Fitting a nanobody to a surface of mixed charge and hydrophobic patches

How do you grip a surface where acidic, basic and oily side chains sit side by side? A binder has to strip water from that surface, and any charge it buries needs a new partner. That is the problem posed by our target, a bacterial zinc/iron-chelating domain-containing protein. All the structures and binding effects here are computed estimates that experiments would have to confirm.

Here is the target: MSENTKKDLFYEHGLRFQCQGSGKCCTSHGEFGFVFLTKDDRRRFAKHLKVTTSAFTKKYCDQTNGIWHLKEDKGNPDCMFLKNKGCSVYEARPNQCRTWPFWPEVMNAKAWKSEVANFCPGVGKGRLWSKEEIEQEMSKDRENERKLLGGL

And here is the starting nanobody: QVKLEESGGGLVQAGGSLRLSCAASERTFSTYDWAWFRQAPGAEREFVAVIKGNDGRTYYADSVKGRFTISRDNAKVTVYLQMNNLKREDTAVYFCAVASDLRLKLLLGGLDYWGQGTQVTVSS

Folding the sequences together gives this model.
Amino acid sequence: MSENTKKDLFYEHGLRFQCQGSGKCCTSHGEFGFVFLTKDDRRRFAKHLKVTTSAFTKKYCDQTNGIWHLKEDKGNPDCMFLKNKGCSVYEARPNQCRTWPFWPEVMNAKAWKSEVANFCPGVGKGRLWSKEEIEQEMSKDRENERKLLGGL
Amino acid sequence: QVKLEESGGGLVQAGGSLRLSCAASERTFSTYDWAWFRQAPGAEREFVAVIKGNDGRTYYADSVKGRFTISRDNAKVTVYLQMNNLKREDTAVYFCAVASDLRLKLLLGGLDYWGQGTQVTVSS
């Protein structure tokens, strides 16, 4: 890793980020912006809403290619839990939402600028996230993807 | 429009092996995530394997772990699925798909292109 890295890490000295309550992270991005849910995510949601996991899954979720995600209305990019410019179930947020914006797929300078900084008003604000903290979030997101692909 | 060309499907006896290939027409796909999905008659399409473009990590569905191996040849812009110890339950049309390096993940939200599929039939 270290000896073969040819790019300077744009986040080497950290990045400032704080959610500004814009609700934009709760909106689909592009055609296929589902909120994917692991089994643990569904359990957490069910506990928060005081229903069984089975009832939560039946009422609020669909599967696409065998992977569970929140239902979406055709033509409406907004998450069903987006209210008053914020997440109405913030404490129960699925891991996908918890790790944003520090997803590995956007942790290069070009993607960060085009997909995160131009999208989320929280970039550049709030506390400094260290390189190590950012990389921990990236690792959490990778593990979440692994679980989603495994049906967990 | 980018094209994915799958090959290597066919009829094989249970316990046998097949190797599927998926070639892309464009070099830029060498940095993308590559996945195999399959669909049996009357079933939903399901995930089989992925090789990540950014770091080469692989993930497998539990039903194929230890029997299937995904790999890539960057020079040929081709991804392979080596399928060993095939079972009747592996009978399906196998689809190659690629995902861009967008925040939408490789799951259906990030899978930009699909091949037309290749049939794998495992006989007893």

Residues are numbered straight along each chain, without an antibody numbering scheme. At the start, the binder's CDR2 loop faces the target's Glu105, Arg142 and Glu145, while CDR3 reaches aromatic residues such as the target's Phe32 and Trp103. Each mutant is built on the best design so far and compared with it.

We begin in CDR3 with p.Leu102Ala/p.Leu104Tyr. Basically, this pair pushes predicted binding upward. The binder's Leu102 rested against the target's Glu115, and its Leu104 against Phe32. Alanine makes no lasting contact, but tyrosine covers the target's His29, Phe32 and Glu115, plausibly because a ring with a polar tip suits such mixed surroundings. The binder also shifts, and its Tyr59 gains a hydrogen bond to the target's Glu145. We cannot divide the credit between the mutations, and both are carried forward.

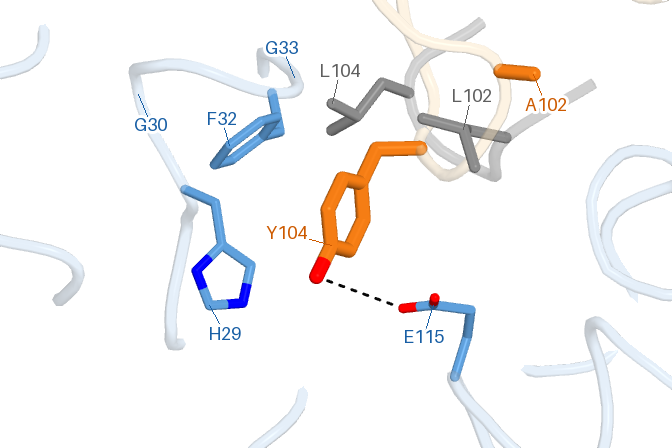
The p.Leu102Ala/p.Leu104Tyr sites near the target's His29, Phe32 and Glu115, with old side chains in gray, new ones in orange and target residues in blue. Only one of the repeated predictions is pictured each time, with dashes for its possible hydrogen bonds; the text follows the consensus of the predictions, so the two can differ.

Now we evaluate p.Gly109Asn, also in CDR3. This mutant is predicted to bind more weakly than the best design so far. The glycine grazed the target's Phe34, Phe36 and Thr64, whereas asparagine finds no stable partner. Perhaps the loop needs something small here, but the contacts say little. We keep glycine.

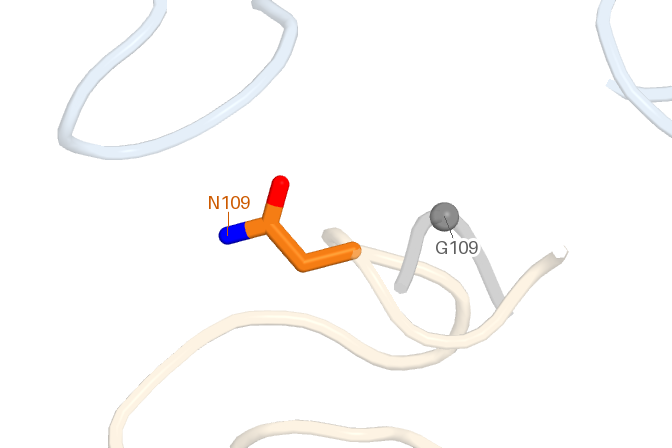
The p.Gly109Asn site, with the old binder laid onto the new pose and no target residue close enough to draw.

Next door, the p.Leu108Ile mutant's affinity is estimated to be far lower than that of the best design so far. The binder's leucine lay against the target's Asn65, Ile67 and Leu149. Isoleucine keeps a backbone hydrogen bond to Asn65 but trades packing there for Phe36, and the binder's Leu107 loses the target's Leu148. The binder's Lys65 also comes near the target's Arg146, a like charge. Branching closer to the backbone may disturb the loop's seating, so leucine stays.

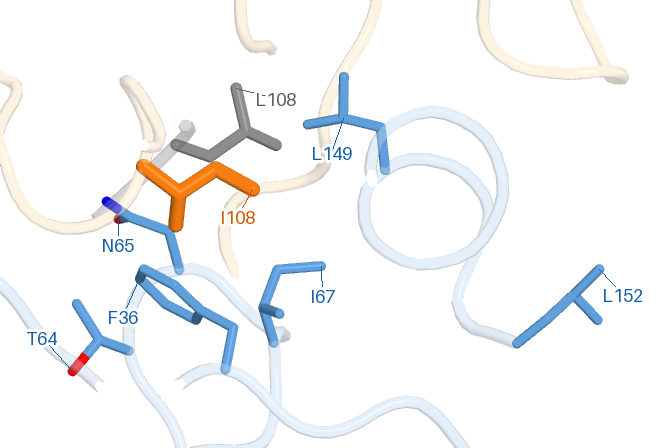
The p.Leu108Ile site among the target's Phe36, Asn65, Ile67 and Leu149.

Relative to the best design so far, p.Arg103Val/p.Gly109Ser is predicted to bind about the same. The binder's Arg103 touched the target's Phe32 and Glu115, and valine retains only Glu115. Serine settles against the target's Phe34 and Phe36, while the binder's Leu107 loses Leu149. Gains and losses may cancel, and neither mutation is kept.

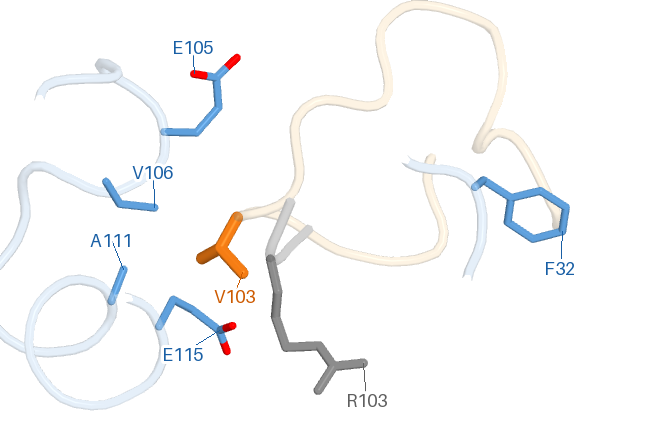
The p.Arg103Val site near the target's Phe32 and Glu115.

Put simply, p.Lys105Glu/p.Leu107Pro makes the binder stick much less tightly in the prediction. No reliable bound arrangement emerges. The binder's Lys105 formed salt bridges with the target's Glu105 and Asp141, and its backbone bonded to that of Phe34. Its Leu107 lay against the target's Phe36, Ile67, Glu145, Leu148 and Leu149. Glutamate would put acid against acid, and proline would restrict the backbone and offer less hydrophobic reach. Either could be responsible, and we drop both.

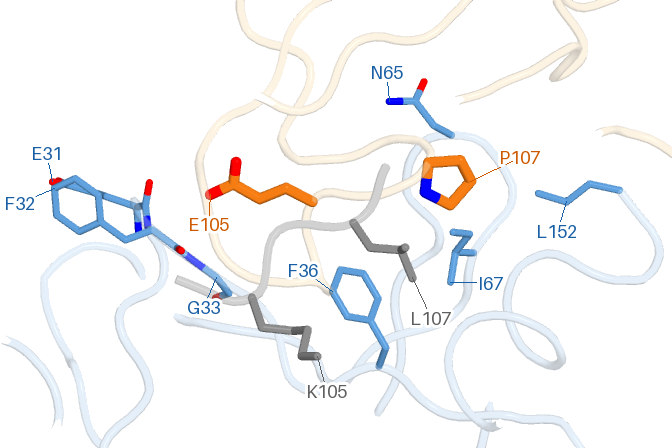
The p.Lys105Glu/p.Leu107Pro mutant laid onto the earlier pose, near the target's Phe32, Phe36 and Ile67.

Over in CDR1, p.Phe29Val basically moves predicted binding upward. Neither side chain makes steady contact with the target. The differences appear in CDR3, where the binder's Arg103 now meets the target's Gly33, Tyr104 makes a backbone hydrogen bond with Phe32, and Leu106 meets Phe34. A smaller CDR1 residue may let the neighboring loop settle differently, though that is an inference. Valine is carried forward.

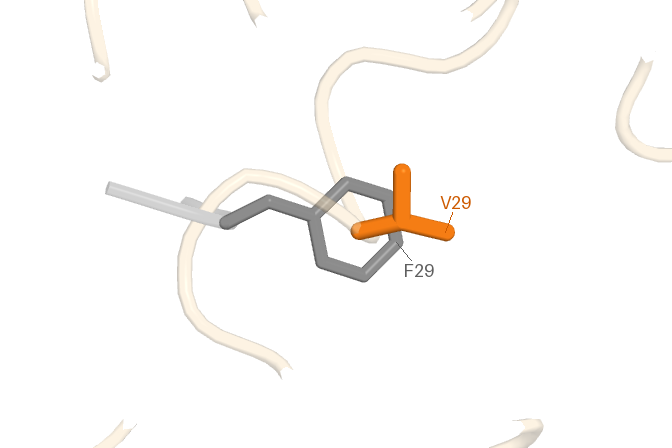
The p.Phe29Val site, with no target residue close enough to draw.

We then evaluate p.Lys52Arg/p.Gly109Asn. It is expected to bind far more weakly than the best design so far. In CDR2, arginine preserves the lysine's salt bridges to the target's Glu105 and Glu145, and this time asparagine contacts the target's Gly33 and Phe34. However, the binder's Arg57 loses the target's Pro104 and Glu105, and its Arg103 loses a hydrogen bond to Gly30. Asparagine was already unfavorable alone, so we cannot single out the bulkier arginine. Both are set aside.

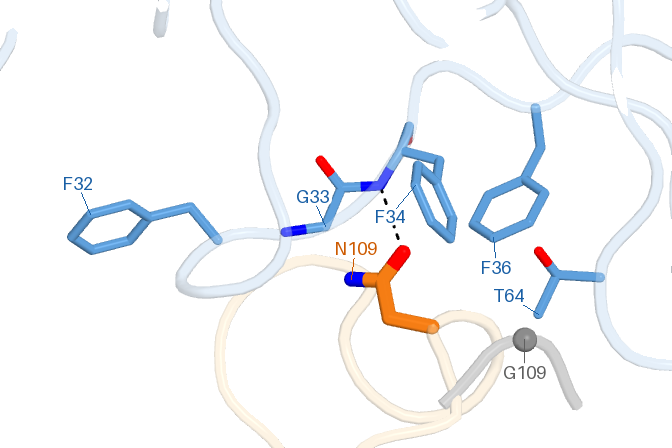
The p.Gly109Asn site beside the target's Gly33 and Phe34.

For p.Arg103Leu, the estimated affinity falls far below that of the best design so far. By now the binder's Arg103 bonds to the backbone of the target's Gly30 and lies along Glu31, Phe32 and Gly33. Leucine cannot make that side-chain bond and only brushes the target's Glu105 and Glu115. The pose shifts, and CDR2 loses contacts with Glu105. Valine was tolerated here earlier, but alongside another mutation and before arginine had this hydrogen bond, so arginine's value probably depends on context. We retain it.

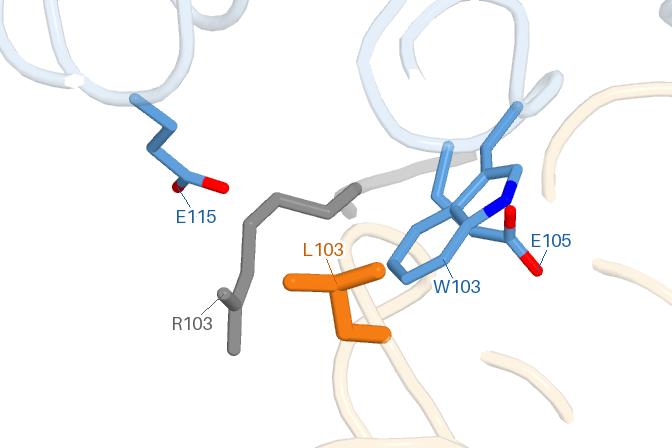
The p.Arg103Leu site near the target's Trp103, Glu105 and Glu115, with the old binder laid onto the new pose.

Compared with the best design so far, the CDR2 pair p.Asp55Thr/p.Arg57Asp probably binds better, according to the prediction. The binder's Arg57 paired with the target's Glu105 and Glu145, but also sat near the positive Arg142. Aspartate gives up those pairings and turns the repulsion into a salt bridge. Meanwhile, the binder's Asp55 hardly reached the target's Pro104, whereas threonine nestles against Pro104 and Glu105, removing a negative charge near that glutamate. Both changes make chemical sense, neither is tested alone, and both go forward.

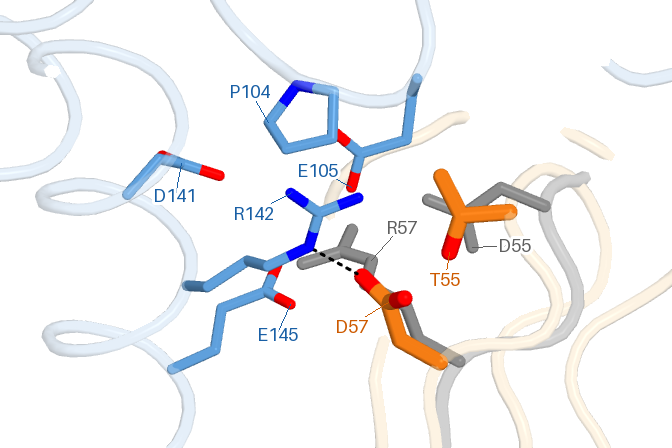
The p.Asp55Thr/p.Arg57Asp sites facing the target's Pro104, Glu105, Arg142 and Glu145.

In plain terms, p.Tyr104Leu/p.Lys105Glu is predicted to make the binder hold on much less tightly. It yields no trustworthy pose. The binder's Tyr104 covered the target's Phe32, Glu105, Val106 and Glu115, and its Lys105 paired with the target's Glu105, Asp141 and Glu145. Since the starting design docked with leucine at 104, the charge reversal is the stronger suspect. Neither mutation is kept.

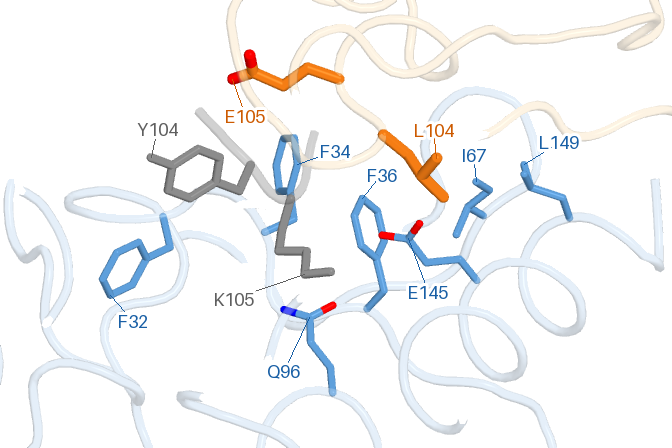
The p.Tyr104Leu/p.Lys105Glu mutant laid onto the earlier pose, near the target's Phe32, Phe34, Gln96 and Glu145.

On its own, p.Lys105Ile basically sends predicted binding sharply downward. Again there is no dependable pose. The binder's lysine ran past the target's Gln96 and Trp103 to reach the acidic cluster, while its backbone bonded to Phe32 and Phe34. Isoleucine is hydrophobic, but shorter and uncharged. Since no acid is introduced here, simply losing lysine's reach and charge seems enough to undo the interface. Lysine stays.

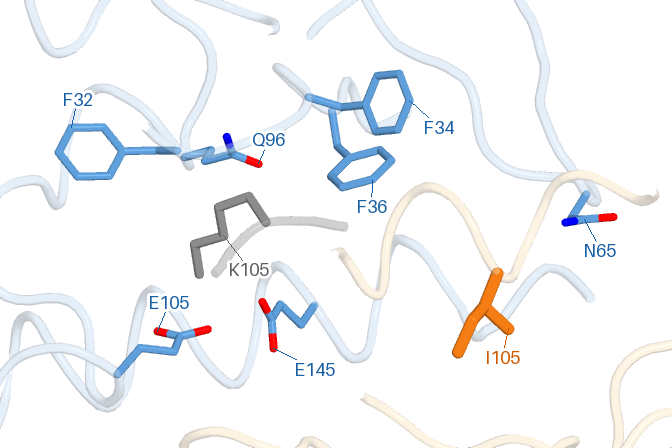
The p.Lys105Ile mutant laid onto the earlier pose, near the target's Phe32, Phe34, Glu105 and Glu145.

Next we evaluate p.Leu107Tyr/p.Gly110Pro. The computed binding is far weaker than for the best design so far. Tyrosine hydrogen-bonds to the target's Glu145 and reaches Leu149, but abandons the leucine's contacts with Phe36 and Ile67. Proline leans on the target's Phe34, which glycine only skimmed. The pose moves, and the binder's Tyr59 loses its own bond to Glu145. A larger ring or a stiffer backbone could each misalign CDR3, and we discard both.

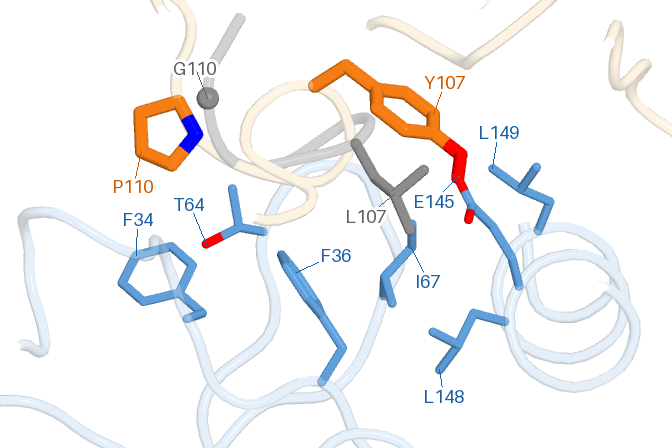
The p.Leu107Tyr/p.Gly110Pro sites near the target's Phe34, Phe36, Ile67 and Glu145.

The affinity of p.Leu106Asn is estimated to be close to that of the best design so far. The binder's leucine sat against the target's Phe34, while asparagine just grazes Phe34 and Phe36. Elsewhere, the binder's Arg103 gains a salt bridge to the target's Glu72. Either that compensates or the leucine contact matters little. With no advantage, we leave leucine in place.

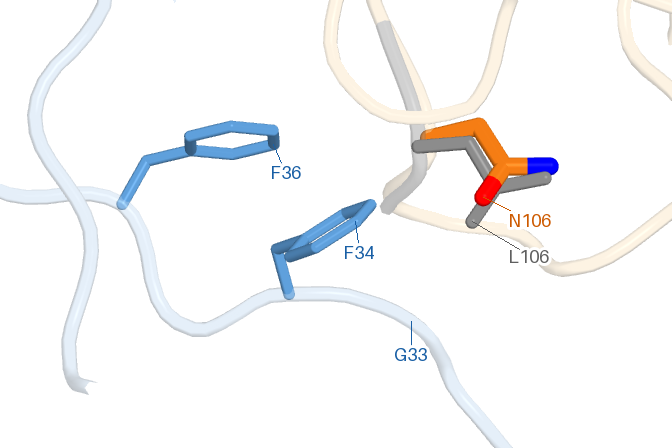
The p.Leu106Asn site beside the target's Gly33, Phe34 and Phe36.

Against the best design so far, p.Gly110Thr is likely to bind about equally in the model. Threonine makes fuller contact with the target's Phe34 than glycine did, and the binder's Leu107 gains Leu148, but its Leu106 loses Phe34. This looks like an even exchange, so glycine remains.

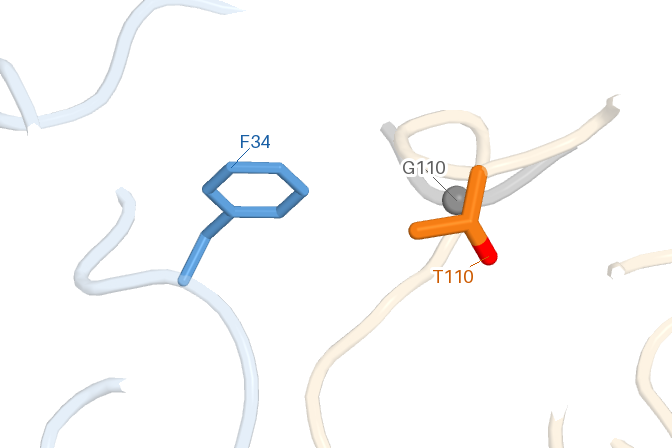
The p.Gly110Thr site next to the target's Phe34.

Put simply, p.Lys52His/p.Tyr59Val is expected to loosen the binder's grip greatly. Histidine, usually neutral, replaces the lysine's salt bridges to the target's Glu105 and Glu145 with hydrogen bonds to Arg142 and Glu145. Valine keeps the target's Leu149 but loses the tyrosine's bond to Glu145 and its contact with Arg146. The binder shifts, bringing its Asp33 near the target's Glu105, another acid. Lost charge and lost ring surface could both contribute, and neither mutation is kept.

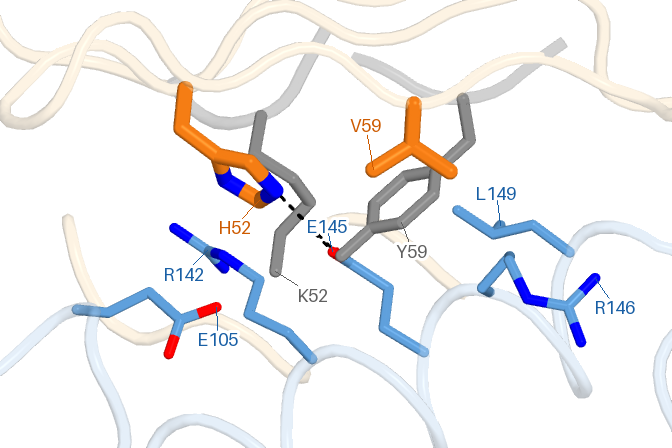
The p.Lys52His/p.Tyr59Val sites facing the target's Glu105, Arg142, Glu145 and Leu149.

Basically, p.Gly109Leu/p.Gly110Phe drives predicted binding far downward. Where the glycines hardly touched, leucine contacts the target's Phe34, Phe36, Thr64 and Asn65, and phenylalanine meets Phe34. Yet the binder's Lys105 loses its backbone hydrogen bond to Phe34, and its Leu106 loses that ring too. The added bulk seems to displace more useful contacts, so both glycines stay.

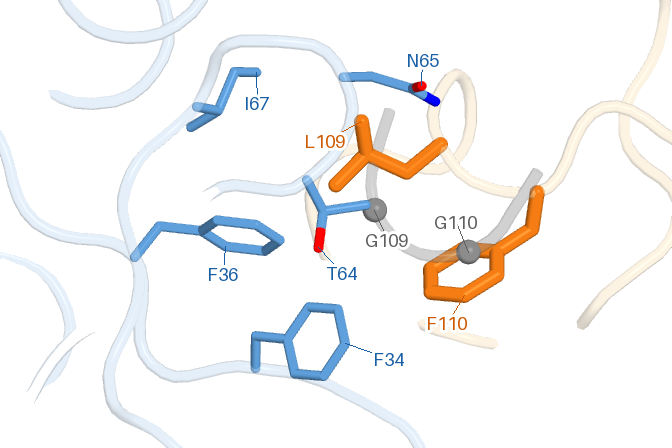
The p.Gly109Leu/p.Gly110Phe sites against the target's Phe34, Phe36, Thr64 and Asn65.

The best design overall carries p.Phe29Val/p.Asp55Thr/p.Arg57Asp/p.Leu102Ala/p.Leu104Tyr. It is predicted to bind far better than the starting nanobody, with a confidently modelled interface.

Here is its sequence: QVKLEESGGGLVQAGGSLRLSCAASERTVSTYDWAWFRQAPGAEREFVAVIKGNTGDTYYADSVKGRFTISRDNAKVTVYLQMNNLKREDTAVYFCAVASDARYKLLLGGLDYWGQGTQVTVSS

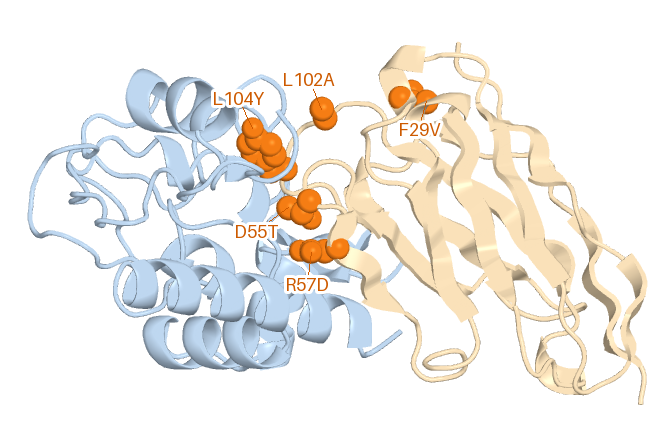
The final complex, with the target in pale blue, the binder in pale orange and side chains that differ from the start as orange spheres.

So what does this target want? Above all, the predictions favor lysine at binder position 105, reaching the target's Glu105, Asp141 and Glu145 while its backbone pairs with Phe32 and Phe34. In CDR2 they favor Lys52 facing the target's acids, Asp57 facing Arg142, a neutral Thr55 against Pro104, and Tyr59 bonding to Glu145, although these were only changed in pairs. In CDR3 they favor Arg103 and Tyr104 around the target's Phe32, with Leu107 and Leu108 on the hydrophobic patch of Phe36, Ile67 and Leu149. Away from the interface, they prefer valine to phenylalanine at binder position 29.

Binder positions 106 and 110 appear to tolerate modest polar side chains. The predictions argue against removing the charge at 105, putting isoleucine at 108, placing leucine at 103 once arginine bonds to the target's backbone, and adding asparagine at 109 or bulk at 109 and 110 together.